The target was the transcriptional activator HlyU from Alphaproteobacteria: MSLFAKLFGGKSKPDATPKPESKPELYAADFRIFVEPIKEANGYRVAARIEKDIDGVTKTHMMIRADTMSSEDDARVASLHKAQVFIDQMGDGIFG

The starting antibody Fv, numbered sequentially along each chain (H: for heavy, L: for light, with target residues unprefixed), was: VH: QITLKESGPTLVKPTQTLTLTCTFSGFSRVITGTAESWIRQPPGKALEWLASINWNDKIFYNPSLKSRLTVTKDTSKNQVVLTMTNMDPVDTATYYCARNEDDDFAYWGQGTLVTVSS VL: DIQMTQSPSSLSTSVGDRVTITCRASQDIRFALAWYQQKPGKAPKLLIYDADILASGVASRFSGSGSGTDFTFTISSLQPEDVATYFCQQSYKFPWTFGQGTKLEIK

The two are predicted to dock like this:
């Protein structure tokens, strides 16, 4: 069983319906925020993929929050705002 | 359901070191932005954040108290421990542990009153 | 450090009245503000997070609004069980800081 399946109650993959990859939002000092809420049984989980090129290497952080929203649009707004605050707080420290 | 419980002494003498333990129980999964925190409230006064340890095991201390505070985590026991040195009567307060999810303190322990007096 | 200034410090009003409490941050905290209810001898209870989002299981008479530096908490129709101290908290920048609280009583 994959780590993803363990984290999401035994689901092997997200919904099979393809979604276009969202365009990144550029934020503070070359962070790229890919707003990617996760479809779940009872709504959309607040989530984003955050990237930055550091020393020629693309660093990636998968932000997955406890919040869920009934609307995908609300989840997208929340995901972007949470990612921006997270970057403001942690800077490059989000990459460990 | 996540629950939290503080344990440790309720009476401490000035200059002694306070050690408080927070024990967590309930379902947990890997979620960024989570942290376990210590917060205190002197009688009749505002809450004061003391320290947090986040999902990434990074520790943050309130700068005004940093030299007196140490936080450690034992994941095998589901415990976070606060150590606060050189206690003074002004440190008399109810000490809470809390868990934040999404930058808010949704889960709180019941608190333990620690009295610092001779 | 970001200072949180609450107003008023205490409030006495009647069941059914609309209650408004304000919180001002000393600098821009975007929407990173929460409201808590605390009854005597109890731990705080989260009511509102991200300035205007109602926490799970919280009554709909509670609401929040604002962004930046000026925030408002409202009880649309005060109930007897709402007697408590209410306070705001910013989670934008460490150290996380709390307002001094507003003690709410019923006449």
């Amino acid at each position: 069983m994959s780590l993803f399946a363990k984290l999401f109650g035994g689901k092997s993959k997200p919904d099979a319906t393809p979604k276009p990859e969202s365009k990144p939002e550029l934020y503070a000092a070359d962070f790229r925020i890919f707003v990617e809420p996760i479809k779940e049984a009872n709504g959309y989980r607040v989530a984003a993929r955050i990237e930055k090129d550091i020393d020629g290497v693309t660093k990636t952080h998968m932000m997955i929050r406890a919040d869920t929203m009934s609307s995908e649009d609300d989840a997208r707004v929340a995901s972007l705002h949470k990612a921006q605050v997270f970057i403001d707080q942690m800077g490059d420290g989000i990459f460990g | 359901q996540i629950t939290l419980k503080e344990s440790g002494p309720t009476l401490v003498k000035p200059t002694q070191t306070l050690t408080l333990t927070c024990t967590f129980s309930g379902f947990s999964r890997v979620i960024t932005g989570t942290a376990e925190s210590w917060i205190r409230q002197p009688p009749g006064k505002a809450l004061e954040w003391l320290a947090s340890i986040n999902w990434n095991d990074k520790i943050f201390y309130n700068p005004s108290l940093k030299s007196r505070l140490t936080v450690t985590k034992d994941t095998s026991k589901n415990q976070v421990v606060l150590t606060m040195t050189n206690m003074d009567p002004v440190d008399t307060a109810t000490y809470y542990c809390a868990r934040n999810e999404d930058d808010d303190f949704a889960y709180w322990g019941q608190g333990t009153l620690v009295t610092v007096s001779s | 450090d970001i200072q949180m200034t609450q107003s008023p410090s205490s409030l006495s009003t009647s069941v059914g009245d609309r209650v408004t409490i304000t919180c001002r941050a000393s600098q821009d905290i975007r929407f990173a503000l929460a409201w808590y209810q605390q009854k005597p001898g109890k731990a705080p209870k989260l009511l509102i997070y991200d300035a205007d989002i109602l926490a799970s299981g919280v009554a709909s008479r509670f609401s929040g609004s604002g962004s930046g530096t000026d925030f408002t908490f409202t009880i649309s129709s005060l109930q007897p069980e709402d007697v408590a101290t209410y306070f705001c908290q910013q989670s934008y920048k460490f150290p996380w800081t709390f307002g001094q609280g507003t003690k709410l009583e019923i006449k």

All structures and effects on binding were computed predictions, not measurements.

## Step 1: L:R30Y

In the starting design, which served as the baseline, L:R30 of CDR-L1 formed a salt bridge with D88 and a hydrogen bond with Y27. With L:R30Y in place, predicted binding was weaker. The mutant could not be positioned reliably, but losing a positive charge near D88 was a plausible cause.

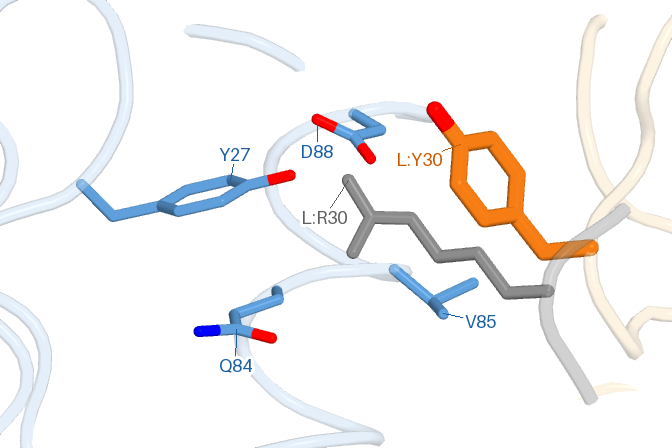
L:R30Y is shown with the old side chain in gray, the new one in orange and target residues Y27, Q84, V85 and D88 in blue. The close-ups each come from a single predicted structure, whose polar contacts are dashed; the text goes by what most predictions agree on, which may be fewer bonds.

## Step 2: L:F31V

The neighbouring L:F31 rested against the helical residues H81 and V85. When L:F31V was introduced, the computed verdict was impairment. No dependable model of the complex emerged, although valine may have been too short to cover this surface.

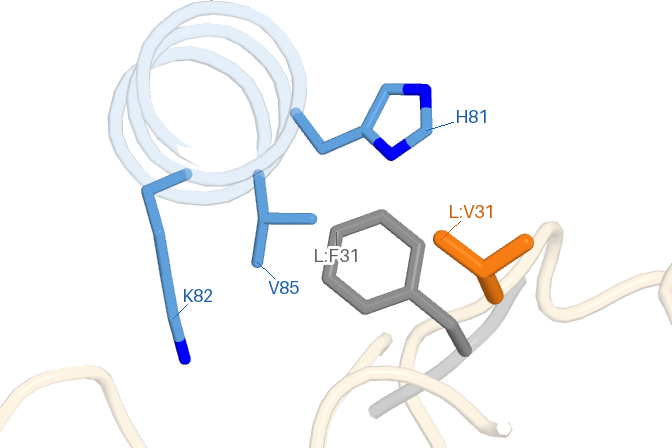
L:F31V is shown with H81, K82 and V85.

## Step 3: H:I31Y

In CDR-H1, H:I31 packed against R65. Owing to H:I31Y, the modelled interaction was greatly reinforced, and this variant became the baseline. The tyrosine reached R45, I64, R65 and A66, probably because its broad ring suited the flat faces and long stems of the arginines. Nearby, H:T32 gained packing on R65 and F86, and H:D102 a salt bridge with K82, while H:E101 lost contact with A66.

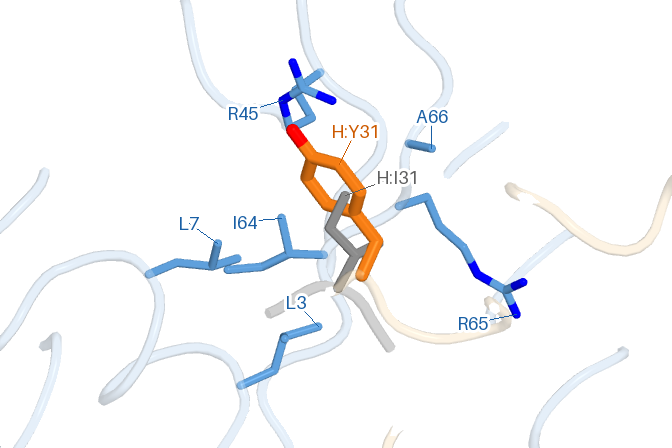
H:I31Y is shown with R45, I64, R65 and A66.

## Step 4: L:R30Y/L:F31I

In the baseline, L:R30 engaged Y27, Q84, V85 and D88, while L:F31 covered H81, K82 and V85. The variant assessed here was L:R30Y/L:F31I, and its predicted binding was far weaker. The tyrosine lay against H81 alone, and the isoleucine found no stable partner. Much of the loop's hold on the helix seemed lost, though the cost could not be divided between the mutations.

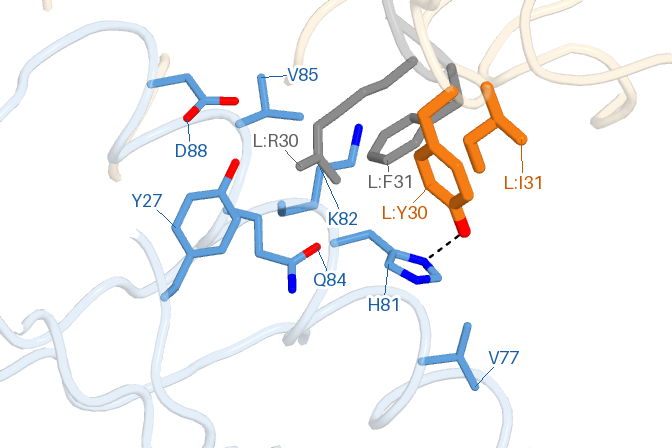
L:R30Y/L:F31I is shown with Y27, H81, K82, Q84, V85 and D88.

## Step 5: H:Y31T

The ring of H:Y31 spanned R45, I64, R65 and A66. With H:Y31T in place, computed binding was much weaker than for the baseline. Threonine retained only R65, suggesting that a hydroxyl on a short side chain could not replace the ring's reach.

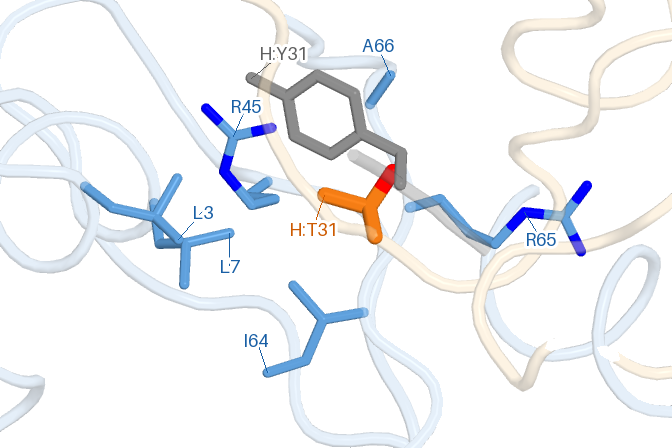
H:Y31T is shown with R45, I64, R65 and A66.

## Step 6: L:A32V

L:A32 in CDR-L1 had no consistent contact with the target. When L:A32V was introduced, the predicted verdict was improvement, and the mutation was carried forward. Valine packed against V85, probably extending the hydrophobic patch beside L:F31. Elsewhere, H:E101 regained A66, while H:F60 loosened from M90 and H:D102 lost its salt bridge with K82.

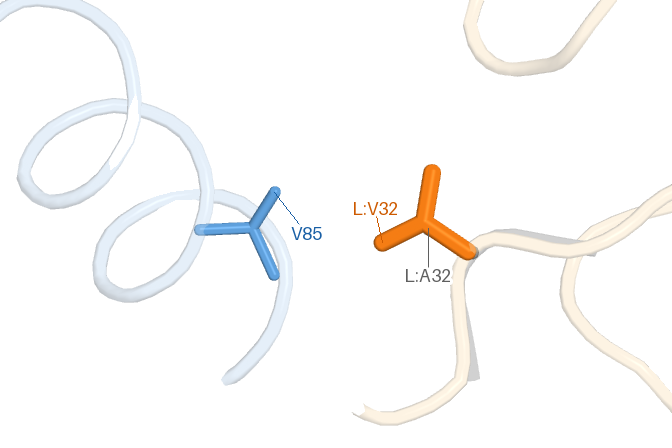
L:A32V is shown with V85.

## Step 7: H:F60Y/L:R30Y

H:F60 in CDR-H2 only grazed M90, whereas L:R30 contacted Y27, Q84, V85 and D88. Because of H:F60Y/L:R30Y, the modelled interaction was severely undermined. H:Y60 remained marginal at M90, and L:Y30 scarcely reached D88. Since L:R30Y had been unfavourable alone, it probably contributed, but a cost from H:F60Y could not be excluded.

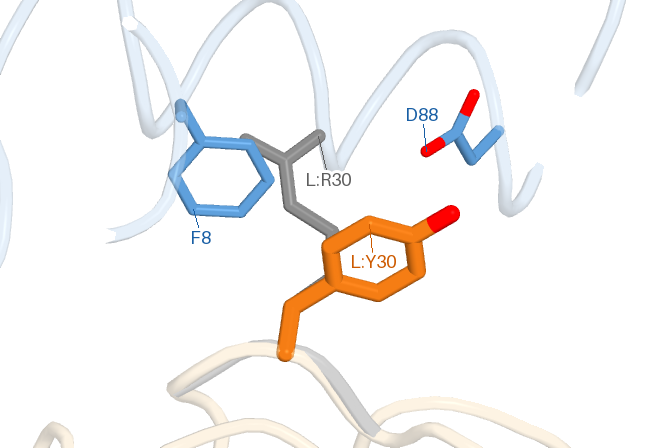
L:R30Y is shown with F8 and D88, the old binder superimposed on the new pose.

## Step 8: H:T32I

H:T32 in CDR-H1 hydrogen-bonded to H61 and the backbone of I64, and packed against M63, R65 and F86. The H:T32I variant was assessed, and its expected binding fell below the baseline's. Isoleucine touched H61, R65 and F86 and kept the backbone-to-backbone bond with I64, but the side-chain hydrogen bonds disappeared. This strand therefore appeared to favour a hydroxyl over added hydrophobic bulk.

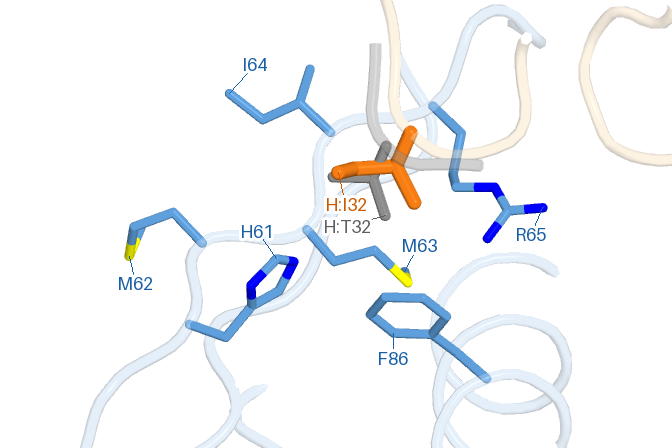
H:T32I is shown with H61, M63, I64, R65 and F86.

## Step 9: H:Y31I/L:F31Y

H:Y31 lay across R45, I64, R65 and A66, and L:F31 across H81 and V85. With H:Y31I/L:F31Y in place, predicted binding was weaker than for the baseline. The isoleucine gave up R45 and I64, and the adjacent H:T32 lost its hydrogen bond to H61. L:Y31 preserved the ring's packing and added hydrogen bonds to the backbone of H81 and K82. Given step 3, the heavy-chain reversion was the likelier cause.

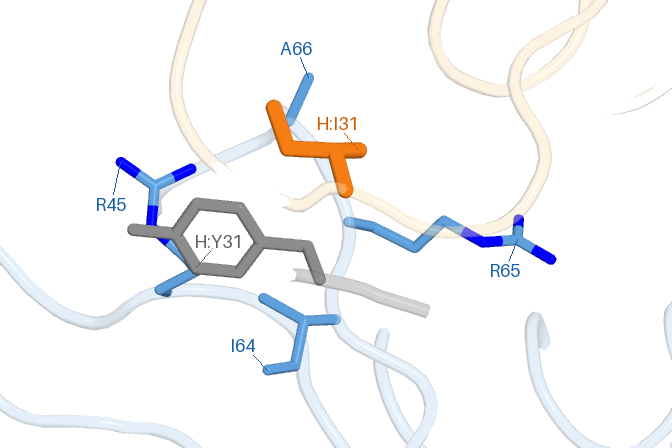
H:Y31I is shown with R45, I64, R65 and A66.

## Step 10: H:G33W/L:Y92L

H:G33 in CDR-H1 merely brushed R65. L:Y92 in CDR-L3 packed against V85 and D88, hydrogen-bonding to D88 and, through its backbone, to Q89. When H:G33W/L:Y92L was introduced, the computed verdict was impairment. Tryptophan contacted R65, F86, Q89 and M90, with a hydrogen bond to Q89, but leucine hardly met the helix, and H:D102 lost hydrogen bonds to D67 and K82. Either the missing tyrosine or crowding by tryptophan could have outweighed the new contacts.

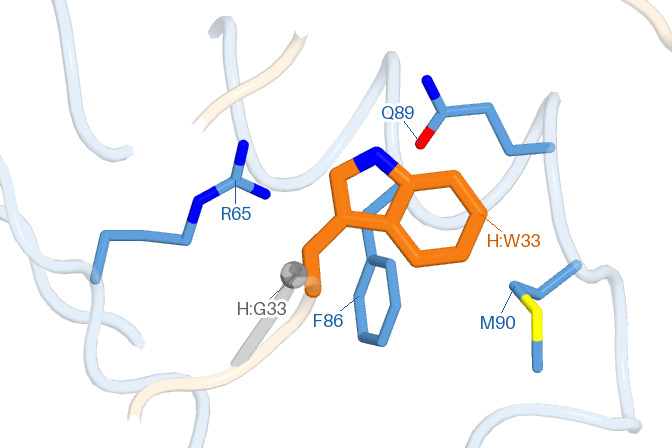
H:G33W is shown with R65, F86, Q89 and M90.

## Step 11: L:D50A

L:D50 in CDR-L2 formed a salt bridge with K82. Owing to L:D50A, the predicted interaction was greatly undermined. The binder shifted, with alanine against H81, H:T32 losing M63 and R65, and H:D102 losing its bond to the D67 backbone. The charge pair may thus have helped orient both chains.

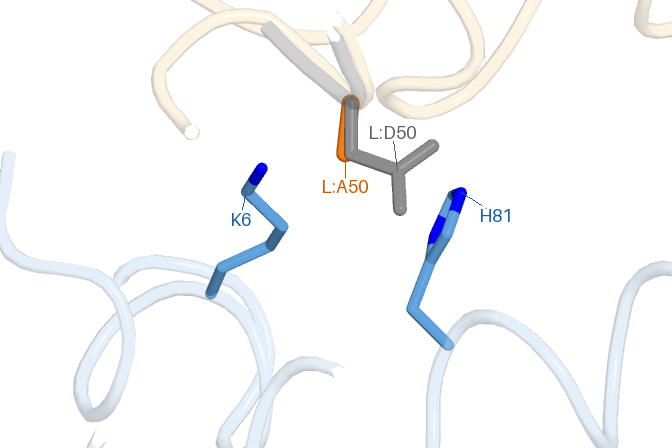
L:D50A is shown with K6 and H81, the old binder superimposed on the new pose.

## Step 12: H:D102Q/L:Y92Q

H:D102 in CDR-H3 formed a salt bridge with R65 and hydrogen bonds with K82 and the D67 backbone, while L:Y92 engaged V85, D88 and Q89. The variant examined was H:D102Q/L:Y92Q, and its modelled binding was far weaker than the baseline's. H:Q102 kept only packing on D67, and L:Q92 only a hydrogen bond to D88. Any relief of repulsion near D67 seemed too small to offset the lost polar and aromatic contacts, although neither mutation was isolated.

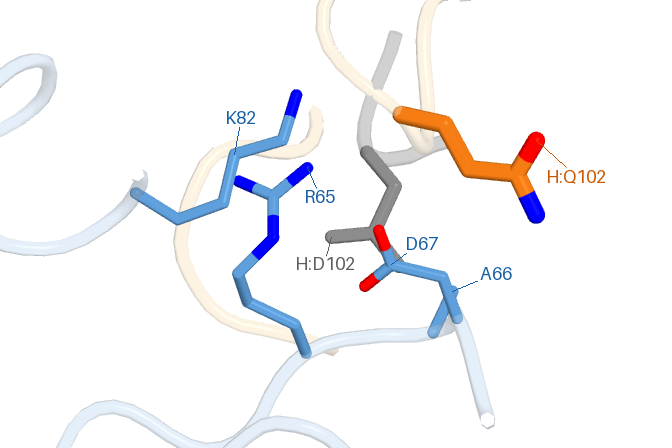
H:D102Q is shown with R65, A66, D67 and K82.

## Step 13: H:K58E

H:K58 in CDR-H2 made only glancing contact with M90. With H:K58E in place, predicted binding was about the same, and the baseline was retained. Glutamate was equally peripheral, which probably explained why reversing the charge mattered little.

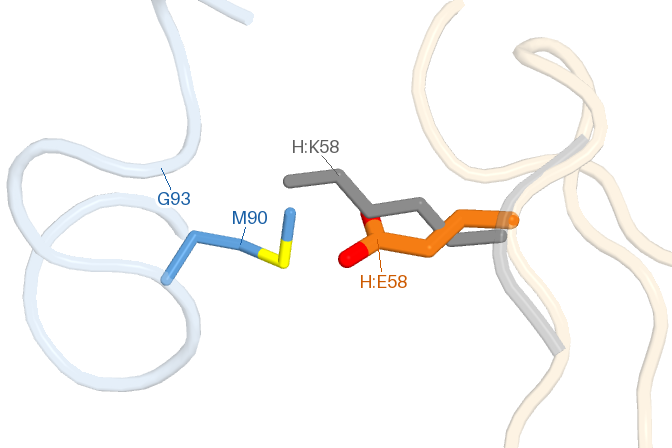
H:K58E is shown with M90 and G93.

## Step 14: H:T32S/H:D104A

H:T32 bonded to H61 and I64 and rested on M63, R65 and F86, whereas H:D104 in CDR-H3 had no persistent target partner. When H:T32S/H:D104A was introduced, the computed verdict was improvement, and both mutations entered the baseline. Serine preserved the hydrogen bonds and exchanged packing on R65 for a bond from its own backbone, while alanine remained out of contact.

Elsewhere, H:D103 gained a hydrogen bond to Q89, H:W55 packed against H61 and L:D50 against K82, although the H:D102 salt bridge with R65 and the L:Y92 bond to Q89 were lost. A smaller hydroxyl-bearing residue may have fitted the strand better, or removing a charge may have settled the acidic CDR-H3. Neither mutation could be credited alone.

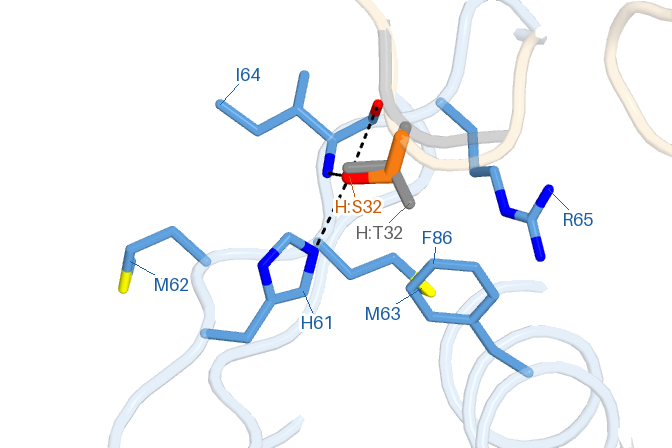
H:T32S is shown with H61, M63, I64, R65 and F86.

## Step 15: L:I53V

L:I53 in CDR-L2 lay just within reach of M69. Under L:I53V, the modelled interaction was essentially undisturbed, and the baseline stood. Valine made no lasting contact, implying that the touch on M69 contributed little.

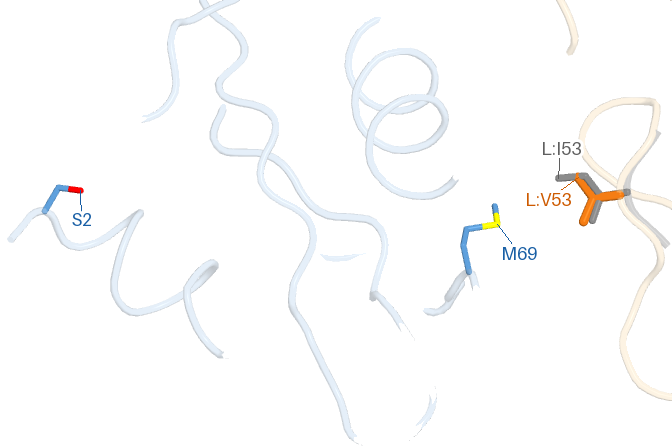
L:I53V is shown with S2 and M69.

## Step 16: L:R30K/L:D52S

L:R30 paired with D88 and contacted Y27, Q84 and V85, while L:D52 in CDR-L2 had no regular partner. The L:R30K/L:D52S variant was assessed, and its predicted binding was on par with the baseline, which was kept. Lysine only skimmed D88, and serine made no stable contact. Set against the tyrosine variants, this suggested that positive charge at L:30 mattered more than arginine's particular hydrogen bonds.

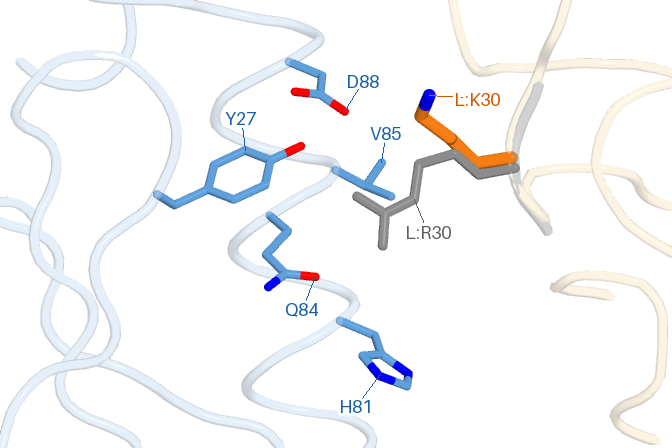
L:R30K is shown with Y27, H81, Q84, V85 and D88.

## Step 17: L:D52S

L:D52, which did not consistently touch the target, was also mutated alone. With L:D52S in place, expected binding was about the same, leaving the baseline unchanged. Serine again found no partner, so it was unlikely to have masked a substantial cost of L:R30K.

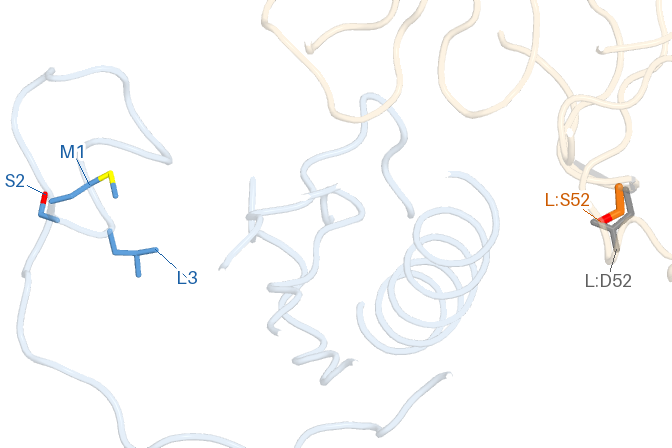
L:D52S is shown with M1, S2 and L3.

## The resulting design and the target's preferences

The best design carried H:I31Y/H:T32S/H:D104A/L:A32V and was predicted to bind far better than the starting Fv, with a confidently modelled interface. Its sequence was: VH: QITLKESGPTLVKPTQTLTLTCTFSGFSRVYSGTAESWIRQPPGKALEWLASINWNDKIFYNPSLKSRLTVTKDTSKNQVVLTMTNMDPVDTATYYCARNEDDAFAYWGQGTLVTVSS VL: DIQMTQSPSSLSTSVGDRVTITCRASQDIRFVLAWYQQKPGKAPKLLIYDADILASGVASRFSGSGSGTDFTFTISSLQPEDVATYFCQQSYKFPWTFGQGTKLEIK

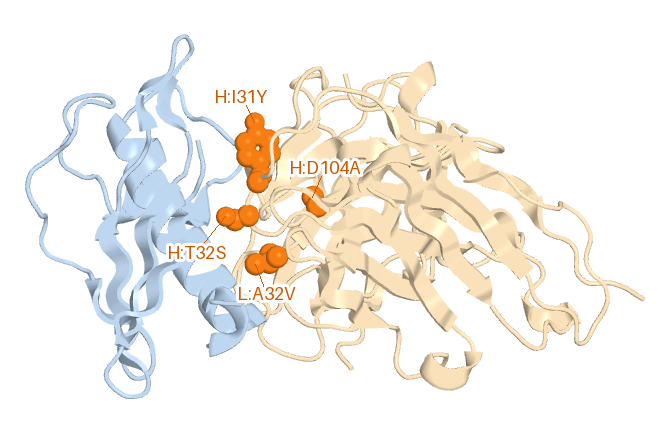
The final complex is shown with the target in pale blue, the binder in pale orange and the side chains differing from the start as orange spheres.

Along the target's strand and loop from H61 to D67, the predictions favoured tyrosine at H:31, spanning R45 and R65, and a small hydroxyl-bearing residue at H:32, bonded to H61 and I64. Acidic CDR-H3 residues completed this region, with H:D102 bonded to the backbone of A66 and D67 and H:D103 paired with R65 and K82. H:W55 and L:Y49 supplied aromatic contacts but, like H:D103, were never varied.

Along the helix from H81 to Q89, the predictions favoured a positive charge at L:30 near D88, aspartate at L:50 opposite K82, and hydrophobic cover for V85 from an aromatic ring at L:31 and valine at L:32. They also supported keeping L:Y92 and H:D102, although these were replaced only in double mutants. The peripheral positions H:58, L:52 and L:53 tolerated the mutations tried. The models disfavoured smaller aliphatic or polar replacements for the ring at H:31, valine at L:31, loss of the H:32 hydroxyl, and removal of the charges facing D88 and K82.